The target is bL9, a protein of the large subunit of the bacterial ribosome. The site combines a helical stretch with neighbouring strands and loops, and offers both hydrophobic and charged side chains.

Target sequence: MKVILTKDVEGWGTIGDIIDVKRGFARNYLIPKGFALEATESHIKHVQEILKQKARKLEREKAKAEEIAKQLEGLEIEIKKSVGTTGKLFGSVTTSDIAEVLKEKGIEVEKKKIMLRNPIKNIGSYNITIRLHPQVSATIKVHVTPENI

Starting nanobody (VHH) sequence: DVQLVESGGGLVHPGGSLRLSCAASGRSVSDYNMGWFRQAPGKDREFVAAILRINDYTYYADSVQGRFTISRDNDKNSVYLQMNSLKPEDTAVYYCAAREREGFLNYVSQADYWGRGTQVTVSS

Structure prediction before any mutation:
Amino acid sequence: MKVILTKDVEGWGTIGDIIDVKRGFARNYLIPKGFALEATESHIKHVQEILKQKARKLEREKAKAEEIAKQLEGLEIEIKKSVGTTGKLFGSVTTSDIAEVLKEKGIEVEKKKIMLRNPIKNIGSYNITIRLHPQVSATIKVHVTPENI
Amino acid sequence: DVQLVESGGGLVHPGGSLRLSCAASGRSVSDYNMGWFRQAPGKDREFVAAILRINDYTYYADSVQGRFTISRDNDKNSVYLQMNSLKPEDTAVYYCAAREREGFLNYVSQADYWGRGTQVTVSS
């Protein structure tokens, strides 16, 4: 049975792919879960319109993201934390901590857009990438410094 | 593998018509999603039209909708682009493209095979 994906499905494909699957898998999982539609002409047309709307939305959002990136590029922020004798923090610096300091400076950025794989656990200076849009990012420098002694 | 050769380009006045041909060899056009892309000087290659392997479903870029028609002729192993009401902004090198995986052919990165291109110039 041929189906067209309406969403990205790990292991199977991306939105707009047409795949041939067992009828039971389509009828009992993909279609009821909203991951696919039967590959009829009307459903193919429907998915194409979804993809067109997504592309137009991303283009409109790009200009807004570029404005925020100008505010962020080259920005340096300081975060003070309590440290032990080795320079290791008693806590950590997270994307939430970075987002909060940026908000204090009048720059609203969702924490999920701040690229930090692991919380920062040591003092130092870190270059942090903020991905505002698939085609727009900015880099800030985060200085993690001792609060006391 | 499939080889694609475009023809039918040329110089035409605004409002005129041209028909582009894409002749395939090596494999049948019925095995592929087929499409046309174009590249104007100083611009990125952009989508124009496609005809899907499934049901010969056709779709077009907004800028050419209603003016251009893509078609497939399996007997001649060819794909065509009928271009009507041509405008100066349609001036570009037009490329035939083929994608083997079923789905849309919307982006340059999705195409597996390309022709060499044919020049279309719309000028008074």

All structures here are models, and every effect on binding is predicted from them rather than measured. Numbering runs sequentially along each chain, not by an antibody scheme. Edits are always in the binder, and each mutant is built on and compared with the working design, the best so far.

## Mutant 1

Problem: What does Y57->F in CDR2 do?

Solution: It outperforms the start in silico and becomes the working design. Y57 lies against target E41, I44 and K45, while F57 keeps I44 and K45. Binder N106 also loses its hydrogen bond to target Q48. These losses do not explain the gain, though the hydroxyl appears dispensable.

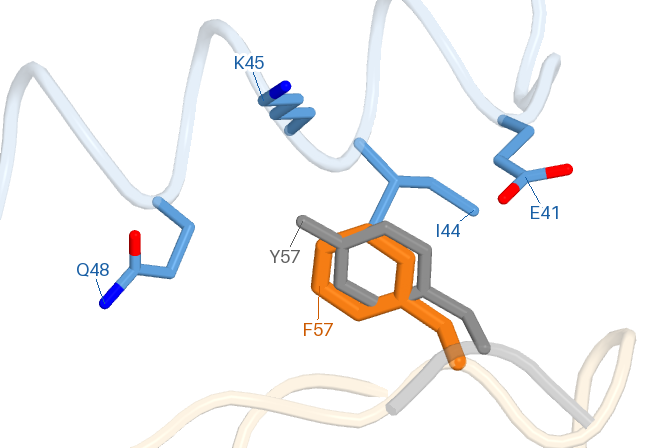
Y57->F beside target E41, I44, K45 and Q48, with the old side chain gray, the new one orange and target residues blue. The close-ups each come from a single predicted structure, whose polar contacts are dashed; the text counts only contacts that most of the models share.

## Mutant 2

Problem: How does N106->R in CDR3 fare?

Solution: The prediction is about level, so the edit is not kept. N106 grazes target L51, and the longer arginine brushes Q48, L51, K52 and A55. Binder D44 gains a salt bridge to target K62. Such glancing contact seems to add little.

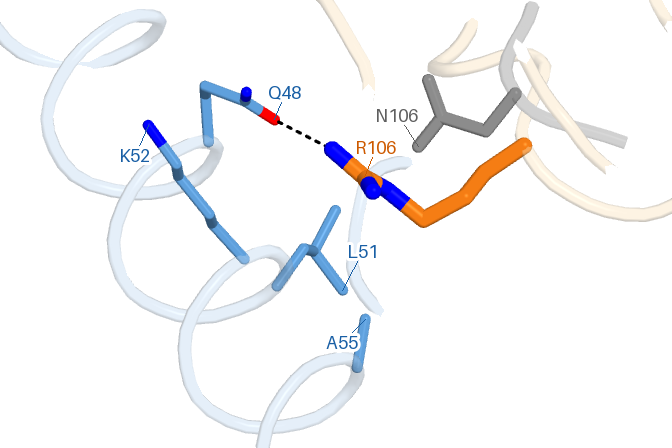
N106->R near target Q48, L51, K52 and A55.

## Mutant 3

Problem: What follows from F104->L + S109->G, both in CDR3?

Solution: The modelled interaction gets stronger, and both edits are kept. Like phenylalanine, L104 nestles against target I4, G16, V47, Q48 and L51 and shares a backbone hydrogen bond with G16, but it gives up I44. S109 has no stable partner, whereas the G109 backbone bonds to target K62. Binder Y107 gains target A55, and binder I54 loses target I18. Leucine may suit this largely aliphatic pocket, or glycine may let the loop settle.

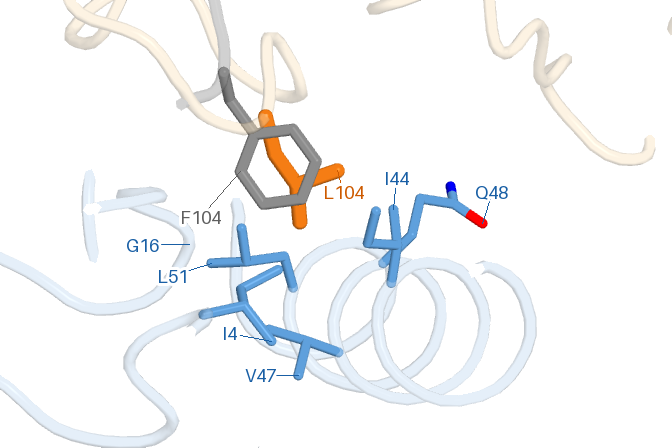
F104->L among target I4, G16, I44, V47, Q48 and L51.

## Mutant 4

Problem: What happens with F57->L in CDR2 + N106->R in CDR3?

Solution: The pair comes out ahead in the prediction and is carried forward. In this comparison both F57 and L57 rest on target E41, I44 and K45. Position 106 extends from target L51 alone to Q48, L51 and K52, plausibly by laying arginine's long stem along the helix. That edit was neutral earlier, so the gain may depend on L57 or on the changed CDR3.

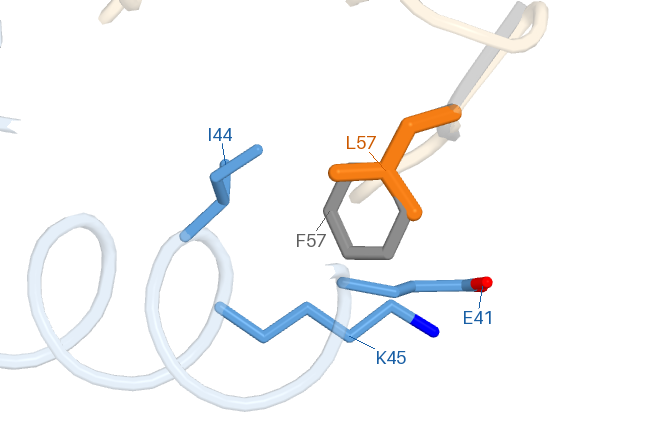
F57->L against target E41, I44 and K45.

## Mutant 5

Problem: How does L57->W in CDR2 + G103->Q in CDR3 compare?

Solution: It underperforms badly in silico and is dropped. L57 sits on target E41, I44 and K45, and G103 skims G16, D17 and I18. The mutant has no reliable pose from which to read new contacts. Both edits add bulk, so either could crowd the interface.

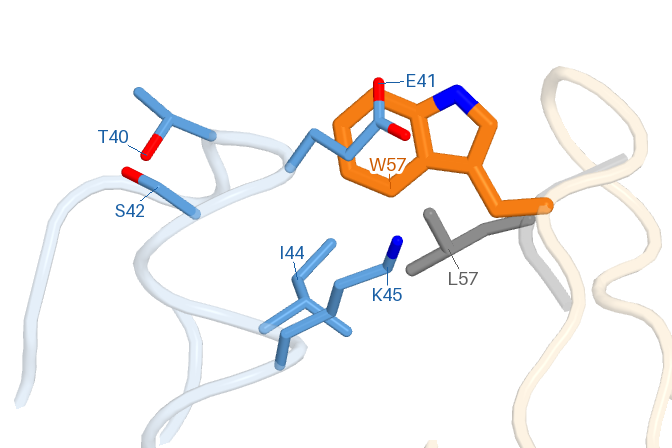
L57->W overlaid on the earlier design's pose, near target E41, I44 and K45.

## Mutant 6

Problem: What is the effect of R99->N + Y107->W in CDR3?

Solution: The modelled interaction gets much weaker, and neither edit stays. R99 forms a salt bridge with target D17, and Y107 leans on target L58. The mutant cannot be placed with confidence. Neutral asparagine cannot supply the charge, and tryptophan may fit poorly.

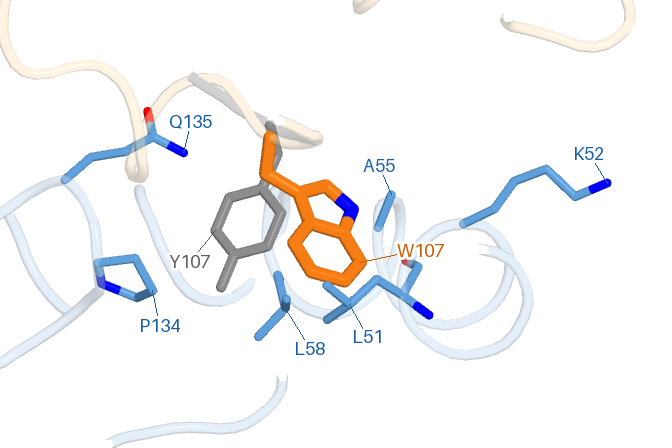
Y107->W set on the earlier design's pose, near target L51, K52, A55 and L58.

## Mutant 7

Problem: Where does R99->K + R101->E in CDR3 land?

Solution: Far behind in the prediction, so it is set aside. Both arginines pair with target D17, and R101 also packs against it and hydrogen-bonds to the target W12 backbone. No trustworthy pose emerges. Lysine keeps its charge, so suspicion falls more on glutamate, which would face another acid.

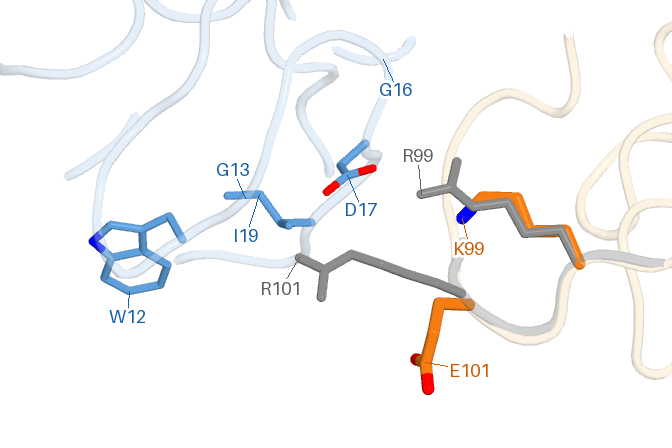
R99->K + R101->E laid onto the earlier design's pose, near target W12, G13 and D17.

## Mutant 8

Problem: What comes of R101->A + R106->M in CDR3?

Solution: This mutant underperforms by a wide margin in silico and is discarded. Its placement is uncertain. Alanine cannot reproduce R101's bonds to target D17 and W12, while methionine could plausibly mimic R106's packing on target Q48, L51 and K52. Losing R101 is the likelier cause, though it is not isolated.

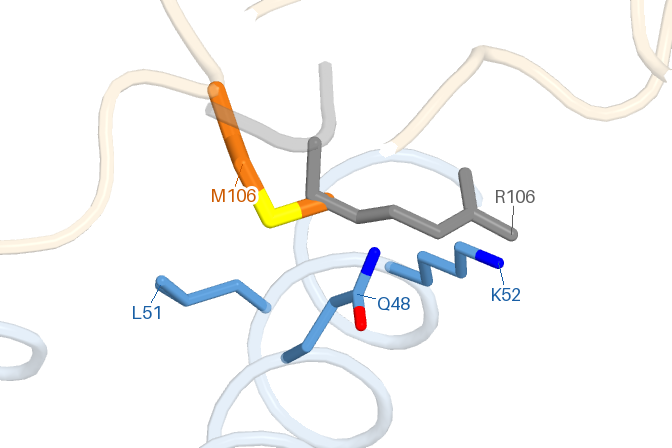
R106->M beside target Q48, L51 and K52.

## Mutant 9

Problem: How does the design respond to R99->T + Y107->I in CDR3?

Solution: Its modelled interaction weakens sharply, and the edits are left out. The binding mode is unresolved. Threonine cannot form R99's salt bridge to target D17, and isoleucine may not reach target L58 as Y107 does. Either loss could be responsible.

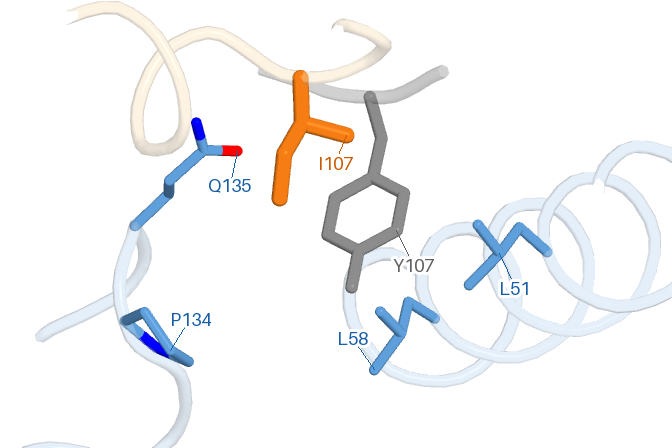
Y107->I near target L51, L58, P134 and Q135.

## Mutant 10

Problem: What does L57->Y in CDR2 + E102->V in CDR3 give?

Solution: It comes out far behind in the prediction and is not kept. No dependable pose is found. Tyrosine covered target E41, I44 and K45 in the start, which points toward the other edit. E102 makes a salt bridge with target K2, plus packing and a backbone hydrogen bond with target I18. Valine might keep the backbone bond but cannot pair with lysine.

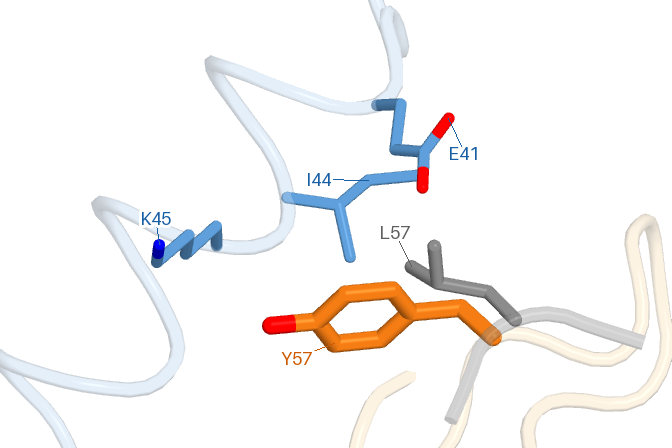
L57->Y beside target E41, I44 and K45.

## Mutant 11

Problem: What about L57->F in CDR2 + G109->D in CDR3?

Solution: The mutant heavily underperforms in silico, so the working design stands. F57 retains leucine's contacts with target E41, I44 and K45. G109 grazes target Q135, while D109 finds no lasting partner. Binder R106 loses target Q48, although binder D62 gains a salt bridge to target R56 and binder Y107 bonds to the target L51 backbone. Aspartate may shift the loop, but these contacts hardly explain so large a drop.

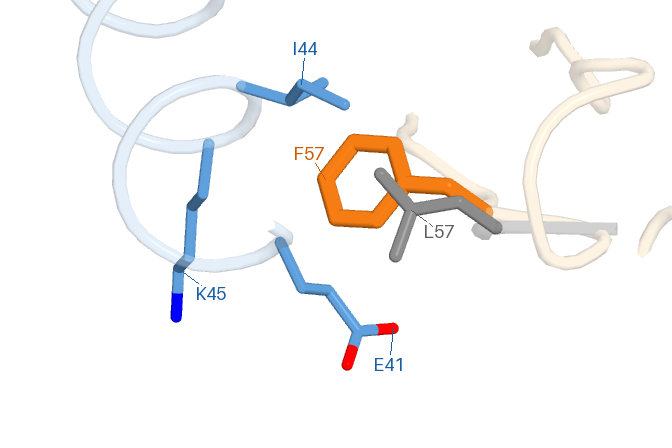
L57->F against target E41, I44 and K45.

## Mutant 12

Problem: How does T58->N in CDR2 + G109->L in CDR3 turn out?

Solution: The modelled interaction becomes far weaker, and both edits are dropped. T58 only brushes target K45, as G109 does target Q135, and the mutant's pose is uncertain. With so little contact to lose, crowding or altered loop shape is a plausible cause.

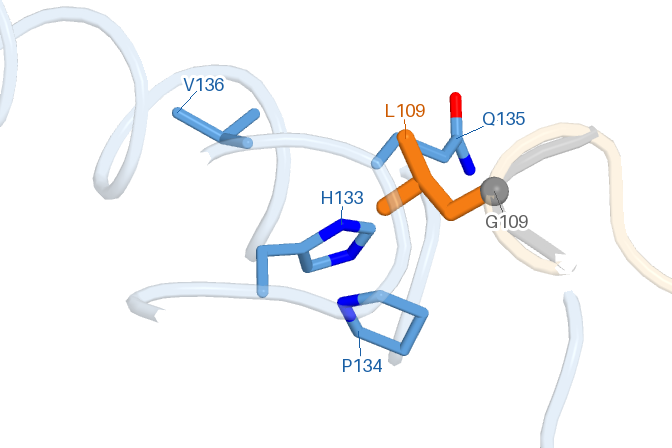
G109->L overlaid on the earlier design's pose, near target H133, P134, Q135 and V136.

## Mutant 13

Problem: What results from R101->G + L104->Y in CDR3?

Solution: In the prediction it falls far behind, and it goes no further. There is no credible pose. Glycine removes the side chain that holds target D17 and W12. Tyrosine brings a hydroxyl to L104's mostly nonpolar pocket around target I4, V47 and L51. Either change could be costly.

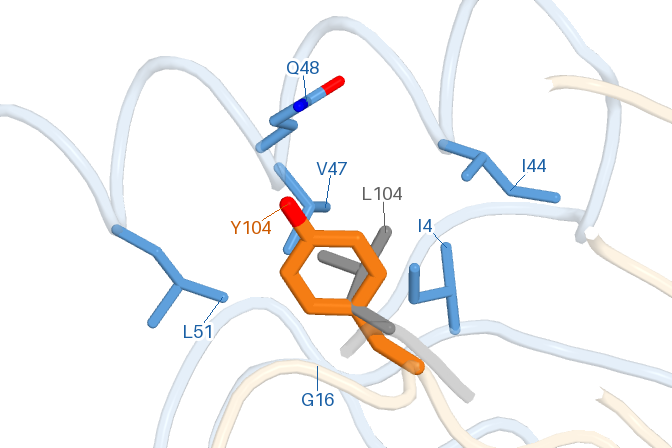
L104->Y among target I4, G16, V47, Q48 and L51.

## Mutant 14

Problem: What happens when CDR2 carries L57->F + Y59->W?

Solution: It underperforms severely in silico and is set aside. L57 rests on target E41, I44 and K45, and Y59 on target Q48, but the mutant's contacts cannot be assigned. Since earlier designs accommodate F57, tryptophan or the combined bulk may be too much for this helix face.

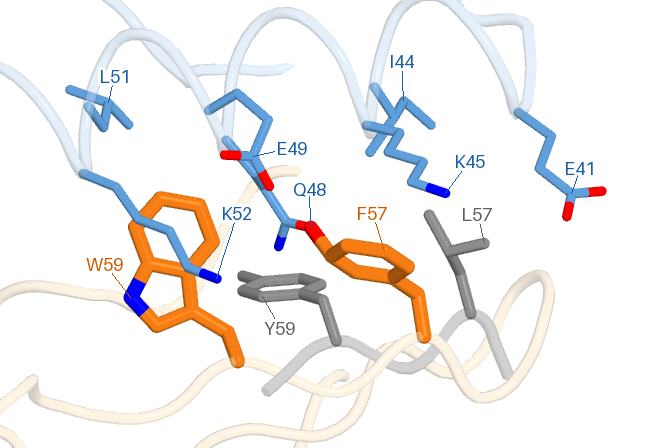
L57->F + Y59->W along target E41, I44, K45 and Q48.

## Mutant 15

Problem: How does R101->T + L104->S in CDR3 perform?

Solution: A much weaker modelled interaction results, and neither edit is retained. The mutant lacks a convincing pose. Threonine lacks R101's charge and reach toward target D17 and W12, and small, polar serine would probably underfill the pocket at target I4, V47 and L51. Their separate costs are unknown.

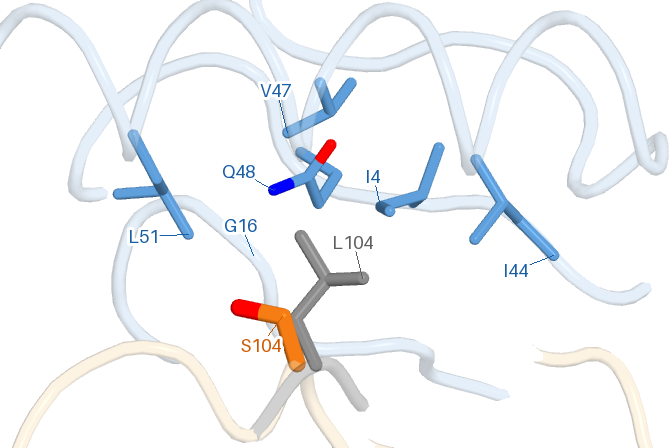
L104->S placed on the earlier design's pose, among target I4, V47, Q48 and L51.

## Mutant 16

Problem: What is the outcome of L52->S in CDR2 + G109->I in CDR3?

Solution: The pair finishes far behind in the prediction and is discarded. L52 just grazes target I44 and G109 target Q135, and no firm pose replaces these contacts. Serine may remove support for CDR2, or branched isoleucine may restrict CDR3.

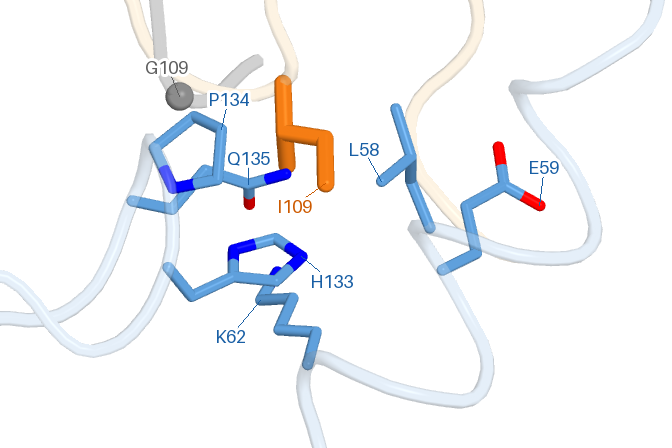
G109->I laid onto the earlier design's pose, near target L58, E59, K62 and Q135.

## Mutant 17

Problem: What does L57->I + Y59->L in CDR2 do?

Solution: The modelled interaction is about unchanged, so the working design stays. I57 keeps target E41 but loses I44 and K45. L59 keeps Y59's contact with target Q48 and picks up K45, while binder I54 regains target I18. The gains and losses may offset each other.

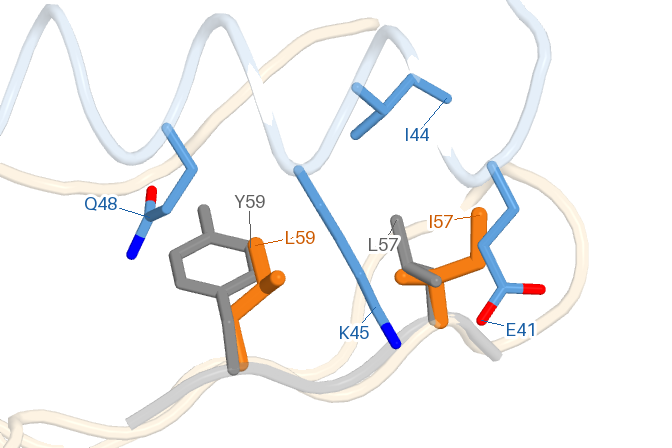
L57->I + Y59->L against target E41, I44, K45 and Q48.

## Mutant 18

Problem: How does N33->D in CDR1 + V108->A in CDR3 fare?

Solution: It outperforms the working design in silico, and both edits are kept. Neither N33 nor D33 has a stable target contact. V108 has none either, and A108 only skims target E59. These contacts do not explain the gain, which may come indirectly through loop shape or charge.

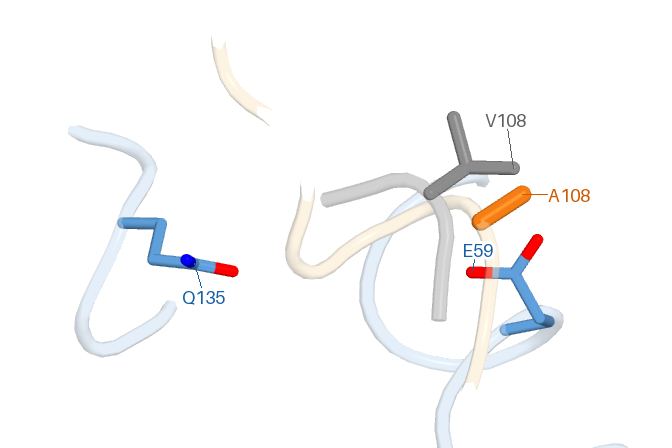
V108->A near target E59 and Q135.

## What the target wants

Mutant 18 is the best design overall. It carries N33->D + Y57->L + F104->L + N106->R + V108->A + S109->G, has a confidently modelled interface, and comes out far ahead of the start in the prediction.

Final sequence: DVQLVESGGGLVHPGGSLRLSCAASGRSVSDYDMGWFRQAPGKDREFVAAILRINDLTYYADSVQGRFTISRDNDKNSVYLQMNSLKPEDTAVYYCAAREREGLLRYAGQADYWGRGTQVTVSS

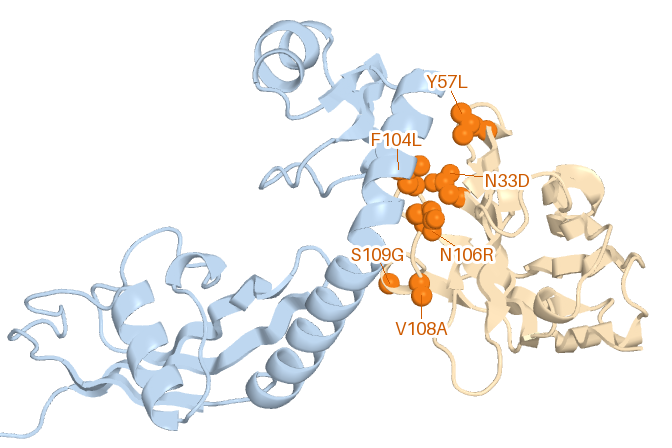
The final complex, with the target pale blue, the binder pale orange and side chains that differ from the start as orange spheres.

The predictions favor a CDR3 that complements the target's charges: R99 and R101 at target D17, R101 also at the W12 backbone, and E102 at target K2 and alongside I18. They favor hydrophobic L104 in the pocket of target I4, V47 and L51. Along the target helix, binder R106 covers Q48, L51 and K52, and binder Y107 covers L51, A55, L58 and E59. Small residues are favored at binder 108 and 109, where the glycine backbone ends up bonded to target E59.

In CDR2, the models favor moderate hydrophobic side chains: I54 on target I44, L57 on target E41, I44 and K45, and Y59 on target Q48, with the I57 and L59 pair doing about as well. Framework D62 adds a salt bridge to target K52.

The predictions disfavor replacing binder R99, R101 or E102, putting tyrosine or serine at 104, introducing tryptophan at 57, 59 or 107, and placing aspartate, leucine or isoleucine at 109. Each warning comes from paired edits, so the individual costs remain inferences.